# Reading a nanobody interface with a bacterial YcfA-like protein

The starting design is a 120-residue nanobody that sits against a mostly helical face of its target, a bacterial YcfA-like protein. All structures and binding outcomes described here come from computation, and none has been measured.

Target sequence: MTRKEKRLAAVRQNPKAVRFDDACQIAVSLGFIHEGGQGSHRVFKRPREPMQLNFQNCDGLIPAYQARQLIVMIDKYGG

Starting design: EVQLVESGGGLVQPGGSLTLSCAASGSTSGINVMAWYRQAPGKKRELVAEIIGSRTTNYMDSVKGRFTISRDNAKNSVYLQMNSLRAEDTAVYYCAAINVFPASGEAEHWGQGTLVTVSS

Backbone model:
């Protein structure tokens, strides 16, 4: 299993403990482009995808509902 | 709007098994999480198991290895197979269907619940 595959599996297995930096790196790896956000927030958009990803840095983690949004996009674009 | 109907609850002895079913109908196109929650008397409702997206499953610690969540997309149904049941699993079990992407937050839909009683 590659490092990328291990990282995606970790996100799927524990959406309550997804790190902010990992979420951002995963979004980029799925083809999302960082388009905005200030400080502890990041906004990512993908061409032809009507839904965007928003990540809030809460003490190094993202809220669980944002992790669930990321998992939906992992299923859709992650291969 | 989404309607959810649970079934399969009942009385079982410790160590027994049950399968809960949840049939979804209505406007289900925006639903991307299906889950089972439970609420025991005097306790807060707690997440038991969920399917996120097409294949990601998660379980509360106390049911891992005993419970399995699955779905049948052709029937718009989600199931909870409960094995090795314990008295502590006694609760009303609720099916939930969730859209995690609305701009104003998650949209949640709930069934009426089905009672599971585990007793000697």
């Amino acid at each position: 299993m590659t490092r990328k595959e291990k990282r995606l599996a970790a996100v799927r297995q524990n959406p309550k403990a997804v790190r902010f930096d990992d979420a951002c790196q995963i979004a980029v790896s799925l083809g999302f482009i960082h388009e905005g956000g200030q400080g502890s927030h990041r906004v990512f958009k993908r061409p032809r995808e009507p839904m965007q990803l928003n990540f809030q840095n809460c003490d190094g983690l993202i809220p669980a509902y944002q992790a669930r949004q990321l998992i939906v996009m992992i299923d859709k674009y992650g291969g | 709007e989404v309607q959810l109907v649970e079934s399969g609850g009942g009385l079982v002895q410790p160590g027994g098994s049950l399968t809960l079913s949840c049939a979804a109908s209505g406007s289900t196109s925006g639903i991307n999480v299906m889950a089972w929650y439970r609420q025991a008397p005097g306790k807060k409702r707690e997440l038991v198991a969920e399917i996120i997206g097409s294949r990601t499953t998660n379980y509360m610690d106390s049911v891992k290895g005993r419970f399995t969540i699955s779905r049948d997309n052709a029937k718009n149904s989600v199931y909870l197979q409960m094995n090795s049941l314990r008295a502590e699993d006694t609760a009303v079990y609720y099916c939930a269907a969730i859209n995690v992407f609305p701009a104003s937050g998650e949209a949640e839909h709930w069934g009426q619940g089905t009672l599971v009683t585990v007793s000697s």

Residues are numbered sequentially along each chain, without an antibody numbering scheme. The binder's CDR2 loop spans target Arg12, Ile71 and Asp75, while CDR3 covers target Tyr65, Gln69 and a nonpolar patch of Met51, Val72 and Met73. Both loops meet target Arg68, which forms salt bridges with binder Glu50 and Glu106. From CDR1, Asn32 rests on target Val72.

Each mutant is built from the working design, the best so far, and compared with it. All mutations are in the binder.

## Polar contacts of CDR2

What does p.Glu50Arg/p.Thr57Val do to binding?

Prediction: It is expected to hurt greatly. Binder Glu50 pairs with target Arg68, whereas Thr57 has no lasting contact. The mutant cannot be placed reliably, but a positive charge facing Arg68 would plausibly turn attraction into repulsion. A contribution from Val57 cannot be excluded.

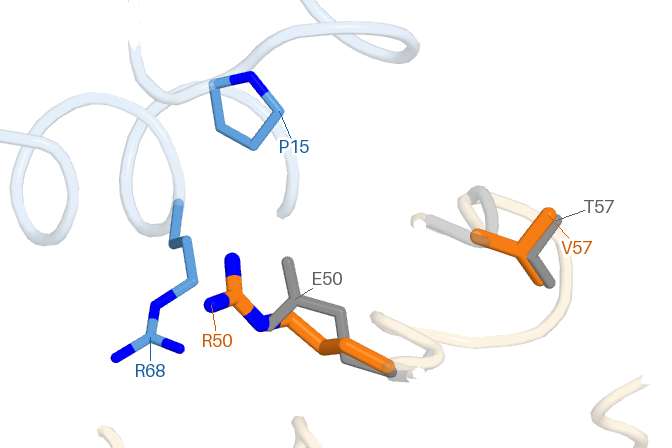
The p.Glu50Arg/p.Thr57Val mutant overlaid on the working design's pose, with old side chains gray, new ones orange, and target Pro15 and Arg68 blue. The close-ups each come from a single predicted structure, whose polar contacts are dashed; the text follows the consensus of the predictions, so the two can differ.

How does p.Ser54Arg/p.Thr56Val fare?

Prediction: Little change is expected, and the starting design stays. Binder Arg54 keeps the backbone hydrogen bond to target Asp75 and replaces serine's other hydrogen bond with packing and a salt bridge. Val56 loses threonine's hydrogen bond to target Arg12 but, being similar in shape, still lies against Arg12 and Ile71. The changes may each be neutral, or they may cancel.

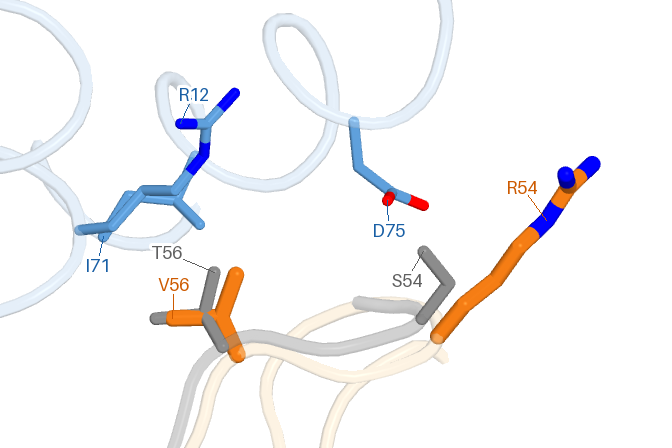
The p.Ser54Arg/p.Thr56Val mutations with target Arg12, Ile71 and Asp75.

## CDR3 and its neighboring loops

What follows from p.Val33Trp/p.Glu106Val?

Prediction: This pair is expected to hurt severely. In CDR1, Val33 only grazes target Arg68, while Glu106 in CDR3 pairs with that arginine and leans on target Tyr65. No dependable bound structure emerges. Tryptophan may be too bulky beside Arg68, though its effect cannot be separated from that of Val106.

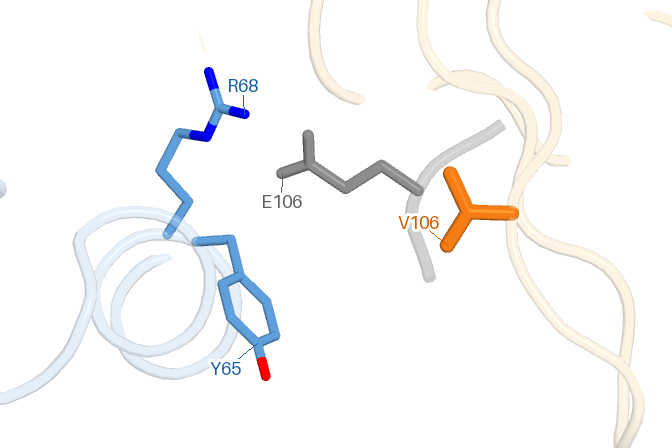
The p.Glu106Val mutation overlaid on the working design's pose, with target Tyr65 and Arg68.

Does p.Ile98Trp/p.Phe101Leu help or hurt?

Prediction: It is expected to hurt, by a wide margin. Binder Phe101 spreads over target Met51, Gln69, Val72 and Met73, and Ile98 just brushes target Arg68. The mutant's placement is uncertain. Leucine may cover the patch less well than a flat ring, tryptophan may crowd the loop, or both.

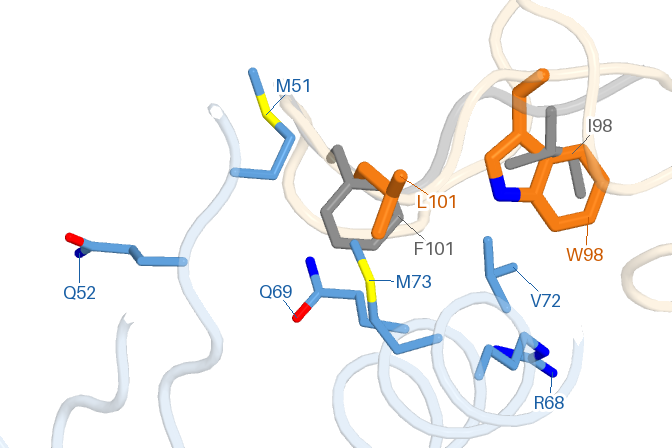
The p.Ile98Trp/p.Phe101Leu mutations with target Met51, Arg68, Gln69, Val72 and Met73.

What about two methionines, p.Gly53Met/p.Phe101Met?

Prediction: Together they are expected to hurt badly. Gly53 in CDR2 lies at the edge of contact with target Val72 and Asp75. This mutant adds a long side chain there and removes the Phe101 ring from the nonpolar patch. Either could be costly, and there is no trustworthy model of the new contacts.

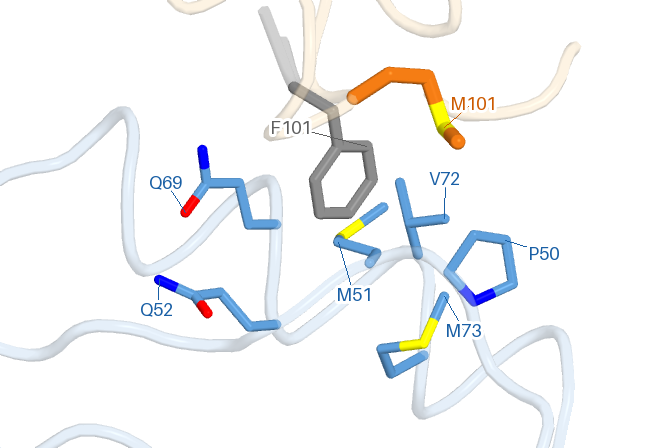
The p.Phe101Met mutation with target Met51, Gln69, Val72 and Met73.

## Around target Arg68 and Ile71

How does a swap between isomers, p.Ile52Leu, turn out?

Prediction: It is expected to hurt. Ile52 in CDR2 nestles against target Arg68 and Ile71, and the leucine mutant finds no convincing position. The two side chains match in size and are both nonpolar, which suggests that the site is sensitive to where the chain branches.

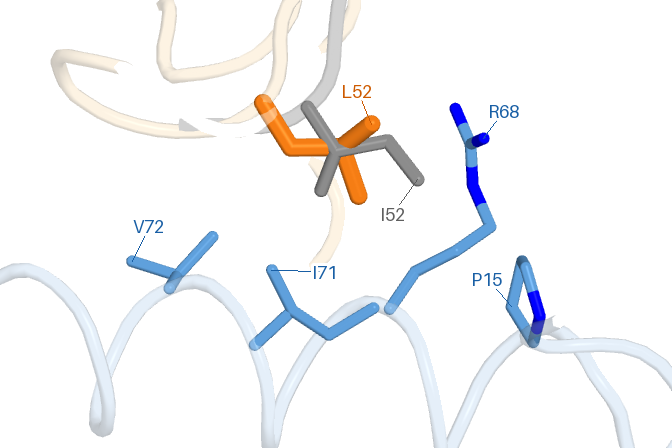
The p.Ile52Leu mutation with target Pro15, Arg68, Ile71 and Val72.

What happens with two aromatic rings in CDR2, p.Gly53Tyr/p.Thr56Phe?

Prediction: They are expected to hurt a great deal. Binder Thr56 lies against target Ile71 and Arg12 and hydrogen-bonds to the latter, which a phenylalanine side chain cannot do. The new contacts are unresolved, but rings in place of small residues could hold the loop away from the target.

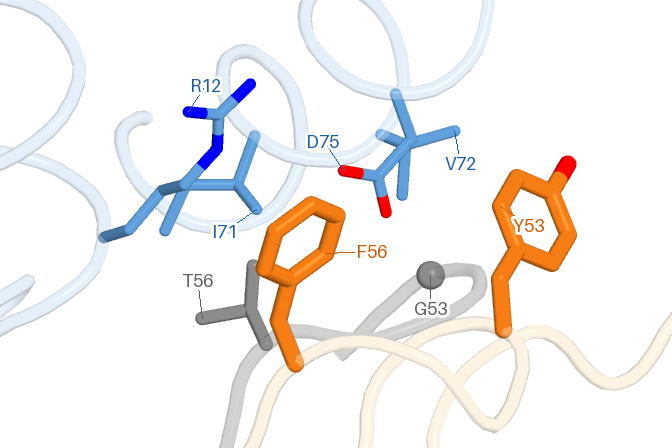
The p.Gly53Tyr/p.Thr56Phe mutations with target Arg12, Ile71, Val72 and Asp75.

What is the effect of p.Ile52Gln?

Prediction: Glutamine is expected to hurt sharply. A polar amide replaces the hydrocarbon that sits against target Arg68 and Ile71, and no reliable complex results. Leucine's milder loss suggests that binder position 52 depends on both nonpolar character and shape, and glutamine gives up both.

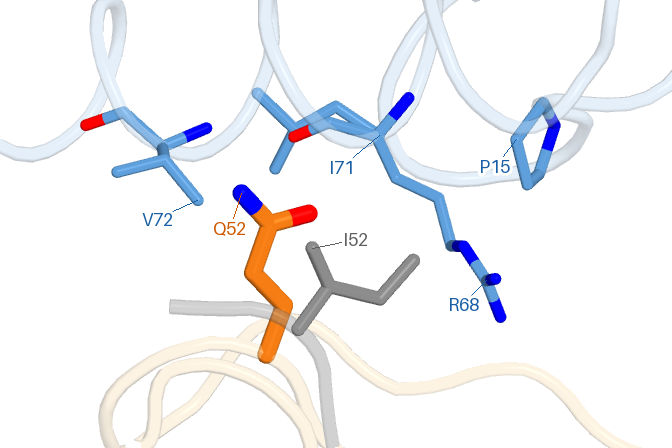
The p.Ile52Gln mutant overlaid on the working design's pose, with target Pro15, Arg68, Ile71 and Val72.

Which way does a negative charge, p.Thr56Asp, move binding?

Prediction: The mutation is expected to hurt. Aspartate might seem a natural partner for target Arg12, but the mutant has no dependable placement that shows such a pair. Binder Thr56 also presses on target Ile71, and a charged group probably suits that nonpolar neighbor less well than threonine or valine does.

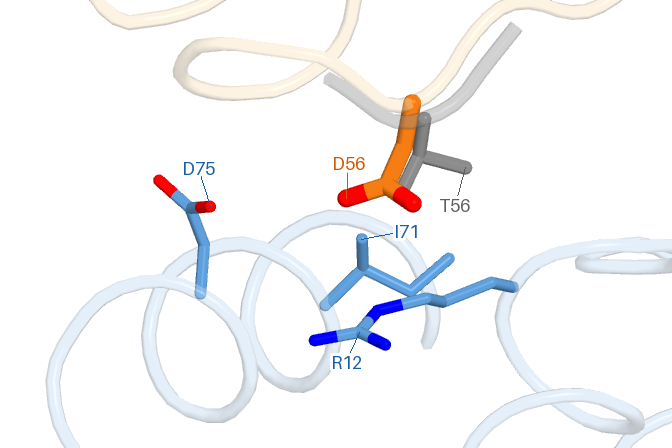
The p.Thr56Asp mutation with target Arg12, Ile71 and Asp75.

How does CDR3 respond to p.Ile98Leu?

Prediction: Binding is expected to stay about the same, and the mutation is not kept. Binder Ile98 scarcely reaches target Arg68, and Leu98 makes no consistent target contact. The swap that is costly at position 52 is probably tolerated here because so little of the interface rests on it.

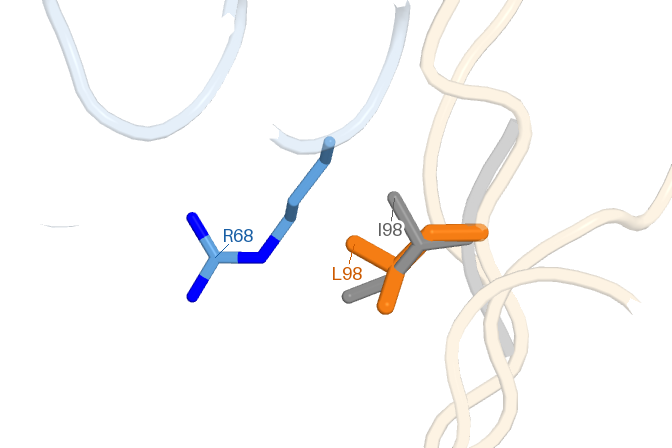
The p.Ile98Leu mutation with target Arg68.

Where does p.Gly53His/p.Thr56Trp leave the design?

Prediction: The pair is expected to hurt heavily. The mutant adds a ring near target Val72 and Asp75 and removes the threonine that fits against target Arg12 and Ile71. It cannot be positioned with confidence. Crowding in CDR2 is a reasonable guess, though neither mutation can be singled out.

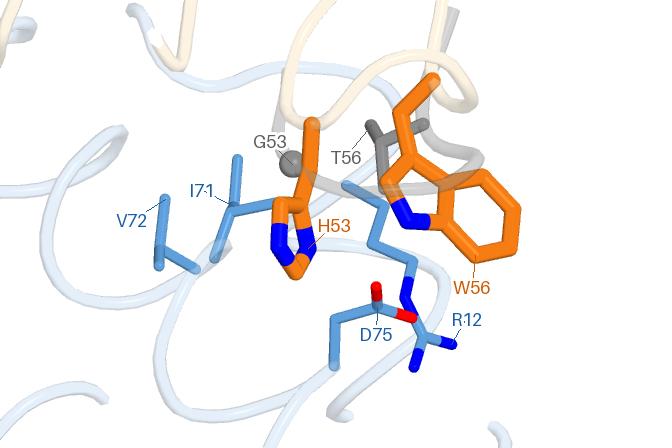
The p.Gly53His/p.Thr56Trp mutations with target Arg12, Ile71, Val72 and Asp75.

## Along the helical face, from target Tyr65 to Asp75

What comes of p.Val33Ile/p.Glu106Pro?

Prediction: This mutant is expected to help, and it becomes the working design. Binder Ile33 packs against target Arg68, which valine only grazed. Pro106 keeps the contact with target Tyr65 but gives up the salt bridge to Arg68, and elsewhere binder Asn58 loses its packing against target Pro15. These contacts do not readily explain the gain. Proline restricts the backbone and may steady CDR3, but this pair alone cannot assign the credit.

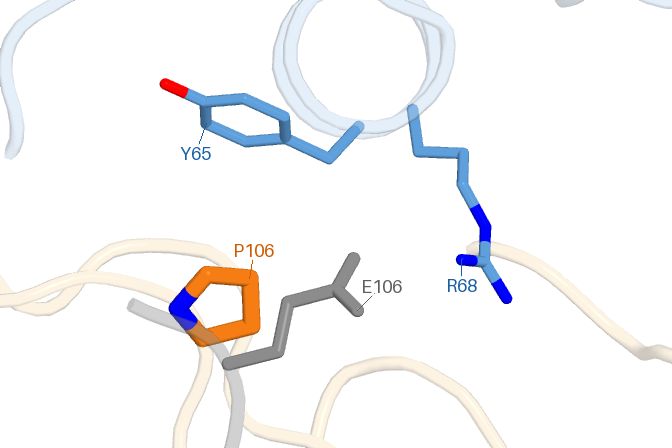
The p.Glu106Pro mutation with target Tyr65 and Arg68.

On this background, what does p.Ser54Arg do alone?

Prediction: It is expected to make no real difference, so serine stays. Binder Ser54 here holds target Asp75 through a backbone hydrogen bond. Arginine retains it and adds packing, a salt bridge and a hydrogen bond to the backbone of Asp75. The cost of ordering a long side chain and stripping water from its charge may offset those additions.

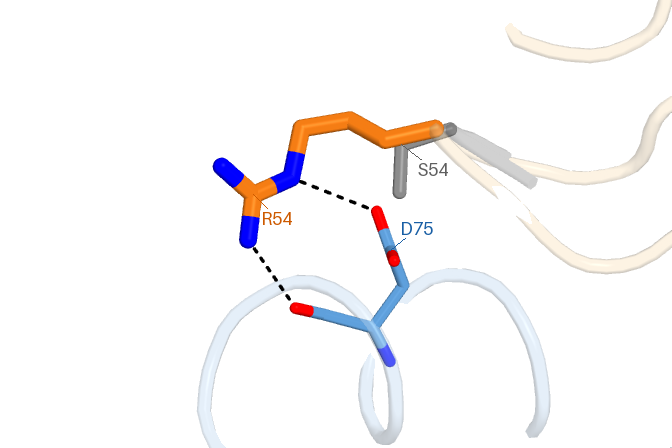
The p.Ser54Arg mutation with target Asp75.

And what of p.Gly53His by itself?

Prediction: Histidine is expected to hurt. It settles against target Val72 and Asp75, which binder Gly53 hardly reaches, so added contact does not guarantee better predicted binding. Glycine may allow a backbone shape or a close approach that larger residues disturb, consistent with the earlier pairs that replace it.

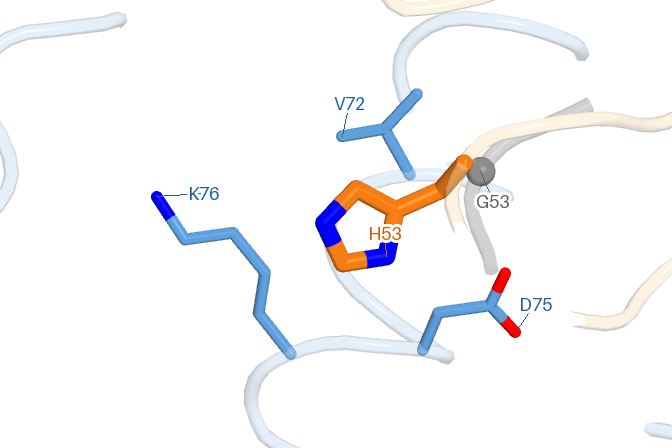
The p.Gly53His mutation with target Val72, Asp75 and Lys76.

How do two leucines, p.Gly53Leu/p.Arg55Leu, compare with the working design?

Prediction: They are expected to hurt greatly. Binder Arg55 sits near target Arg12, so removing its charge could ease a repulsion, yet the mutant has no credible bound arrangement. Losing Gly53 beside target Val72 and Asp75 may outweigh any relief, although the effect of Leu55 alone is unknown.

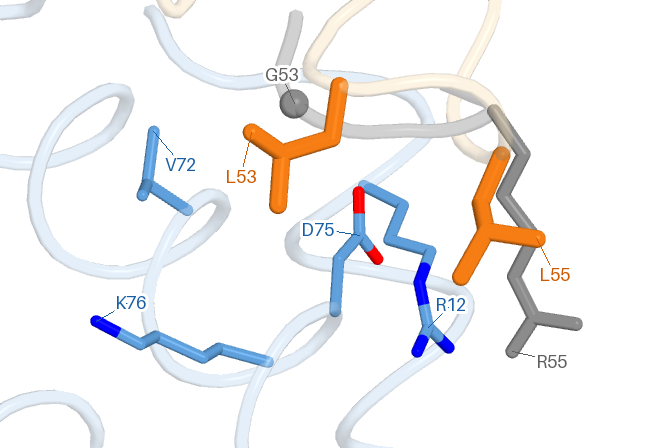
The p.Gly53Leu/p.Arg55Leu mutations with target Arg12, Val72, Asp75 and Lys76.

What happens when p.Ile33Val returns valine to CDR1?

Prediction: The change is expected to help, and it is carried forward. With Pro106 present, binder Val33 packs against target Arg68 just as Ile33 does. The contacts leave the gain unexplained, though the smaller side chain may fit more easily. This points to proline as the source of the earlier improvement.

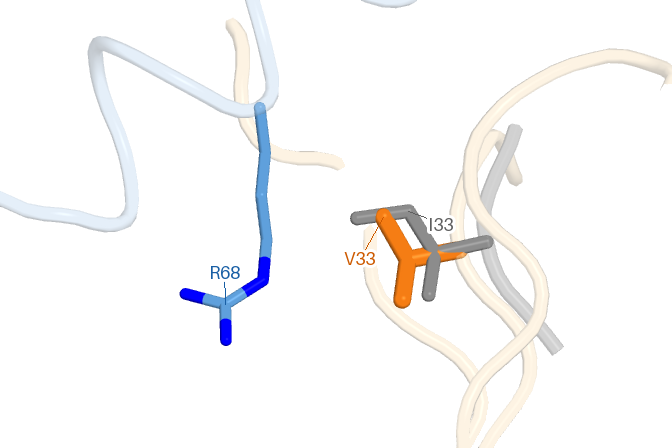
The p.Ile33Val mutation with target Arg68.

What is the outcome of p.Ser54Tyr/p.Phe101Val?

Prediction: It is expected to hurt severely, so the working design stands. Binder Ser54 hydrogen-bonds to target Asp75, and Phe101 covers the patch around target Met51, Val72 and Met73. The mutant's contacts cannot be established. Valine may be too short for that patch, in line with the other mutants lacking Phe101, but Tyr54 could share the blame.

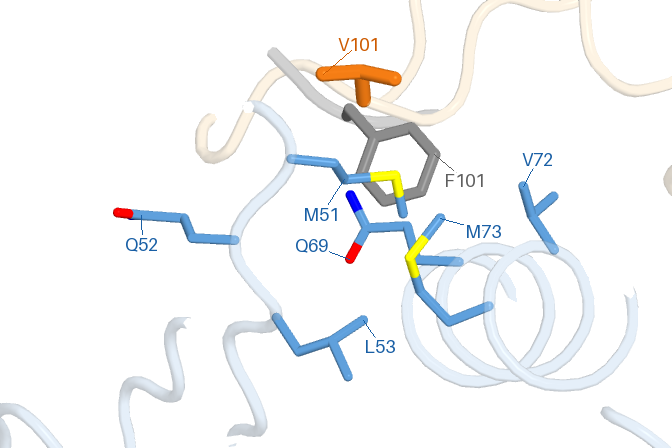
The p.Phe101Val mutation with target Met51, Gln69, Val72 and Met73.

## The whole interface

The best design is the one produced by p.Ile33Val, and it differs from the start only by p.Glu106Pro. That single mutation is therefore expected to help greatly, although the modelled interface carries only moderate confidence.

Final design: EVQLVESGGGLVQPGGSLTLSCAASGSTSGINVMAWYRQAPGKKRELVAEIIGSRTTNYMDSVKGRFTISRDNAKNSVYLQMNSLRAEDTAVYYCAAINVFPASGPAEHWGQGTLVTVSS

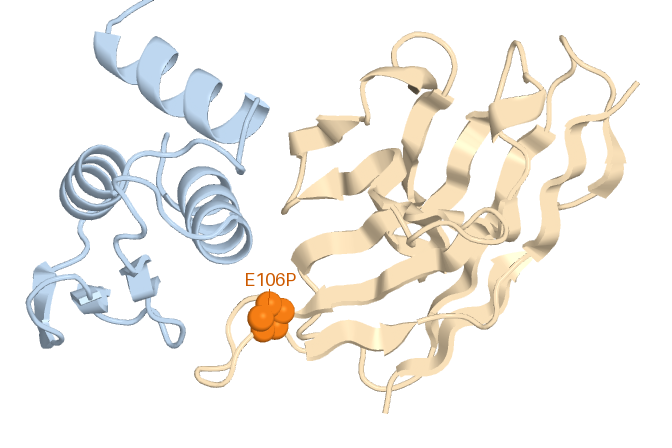
The final complex, with the target pale blue, the binder pale orange and the side chain changed by p.Glu106Pro as orange spheres.

The predictions favor a binder that fits closely around target Arg68 and the nonpolar surface beside it. In the binder, Glu50 supplies the opposite charge, Val33 adds compact packing, and Ile52 lays a branched hydrocarbon against target Arg68 and Ile71. Binder Val100 meets target Arg68 and Gln69, and Phe101 covers the methionine-lined patch. The case for Ile52 rests on single mutations, whereas Glu50 and Phe101 are changed only in pairs and Val100 is never varied.

At binder position 106, beside target Tyr65, the predictions prefer proline to glutamate, even at the price of a salt bridge. In CDR2 they favor glycine at 53 and a small, uncharged, branched residue such as threonine at 56, while 54 accepts serine or arginine opposite target Asp75. They argue against leucine or glutamine at 52, bulk at 53 and aspartate at 56. With less certainty, they also disfavor a positive charge at 50, large rings at 33, 56 or 98, and a nonaromatic side chain at 101.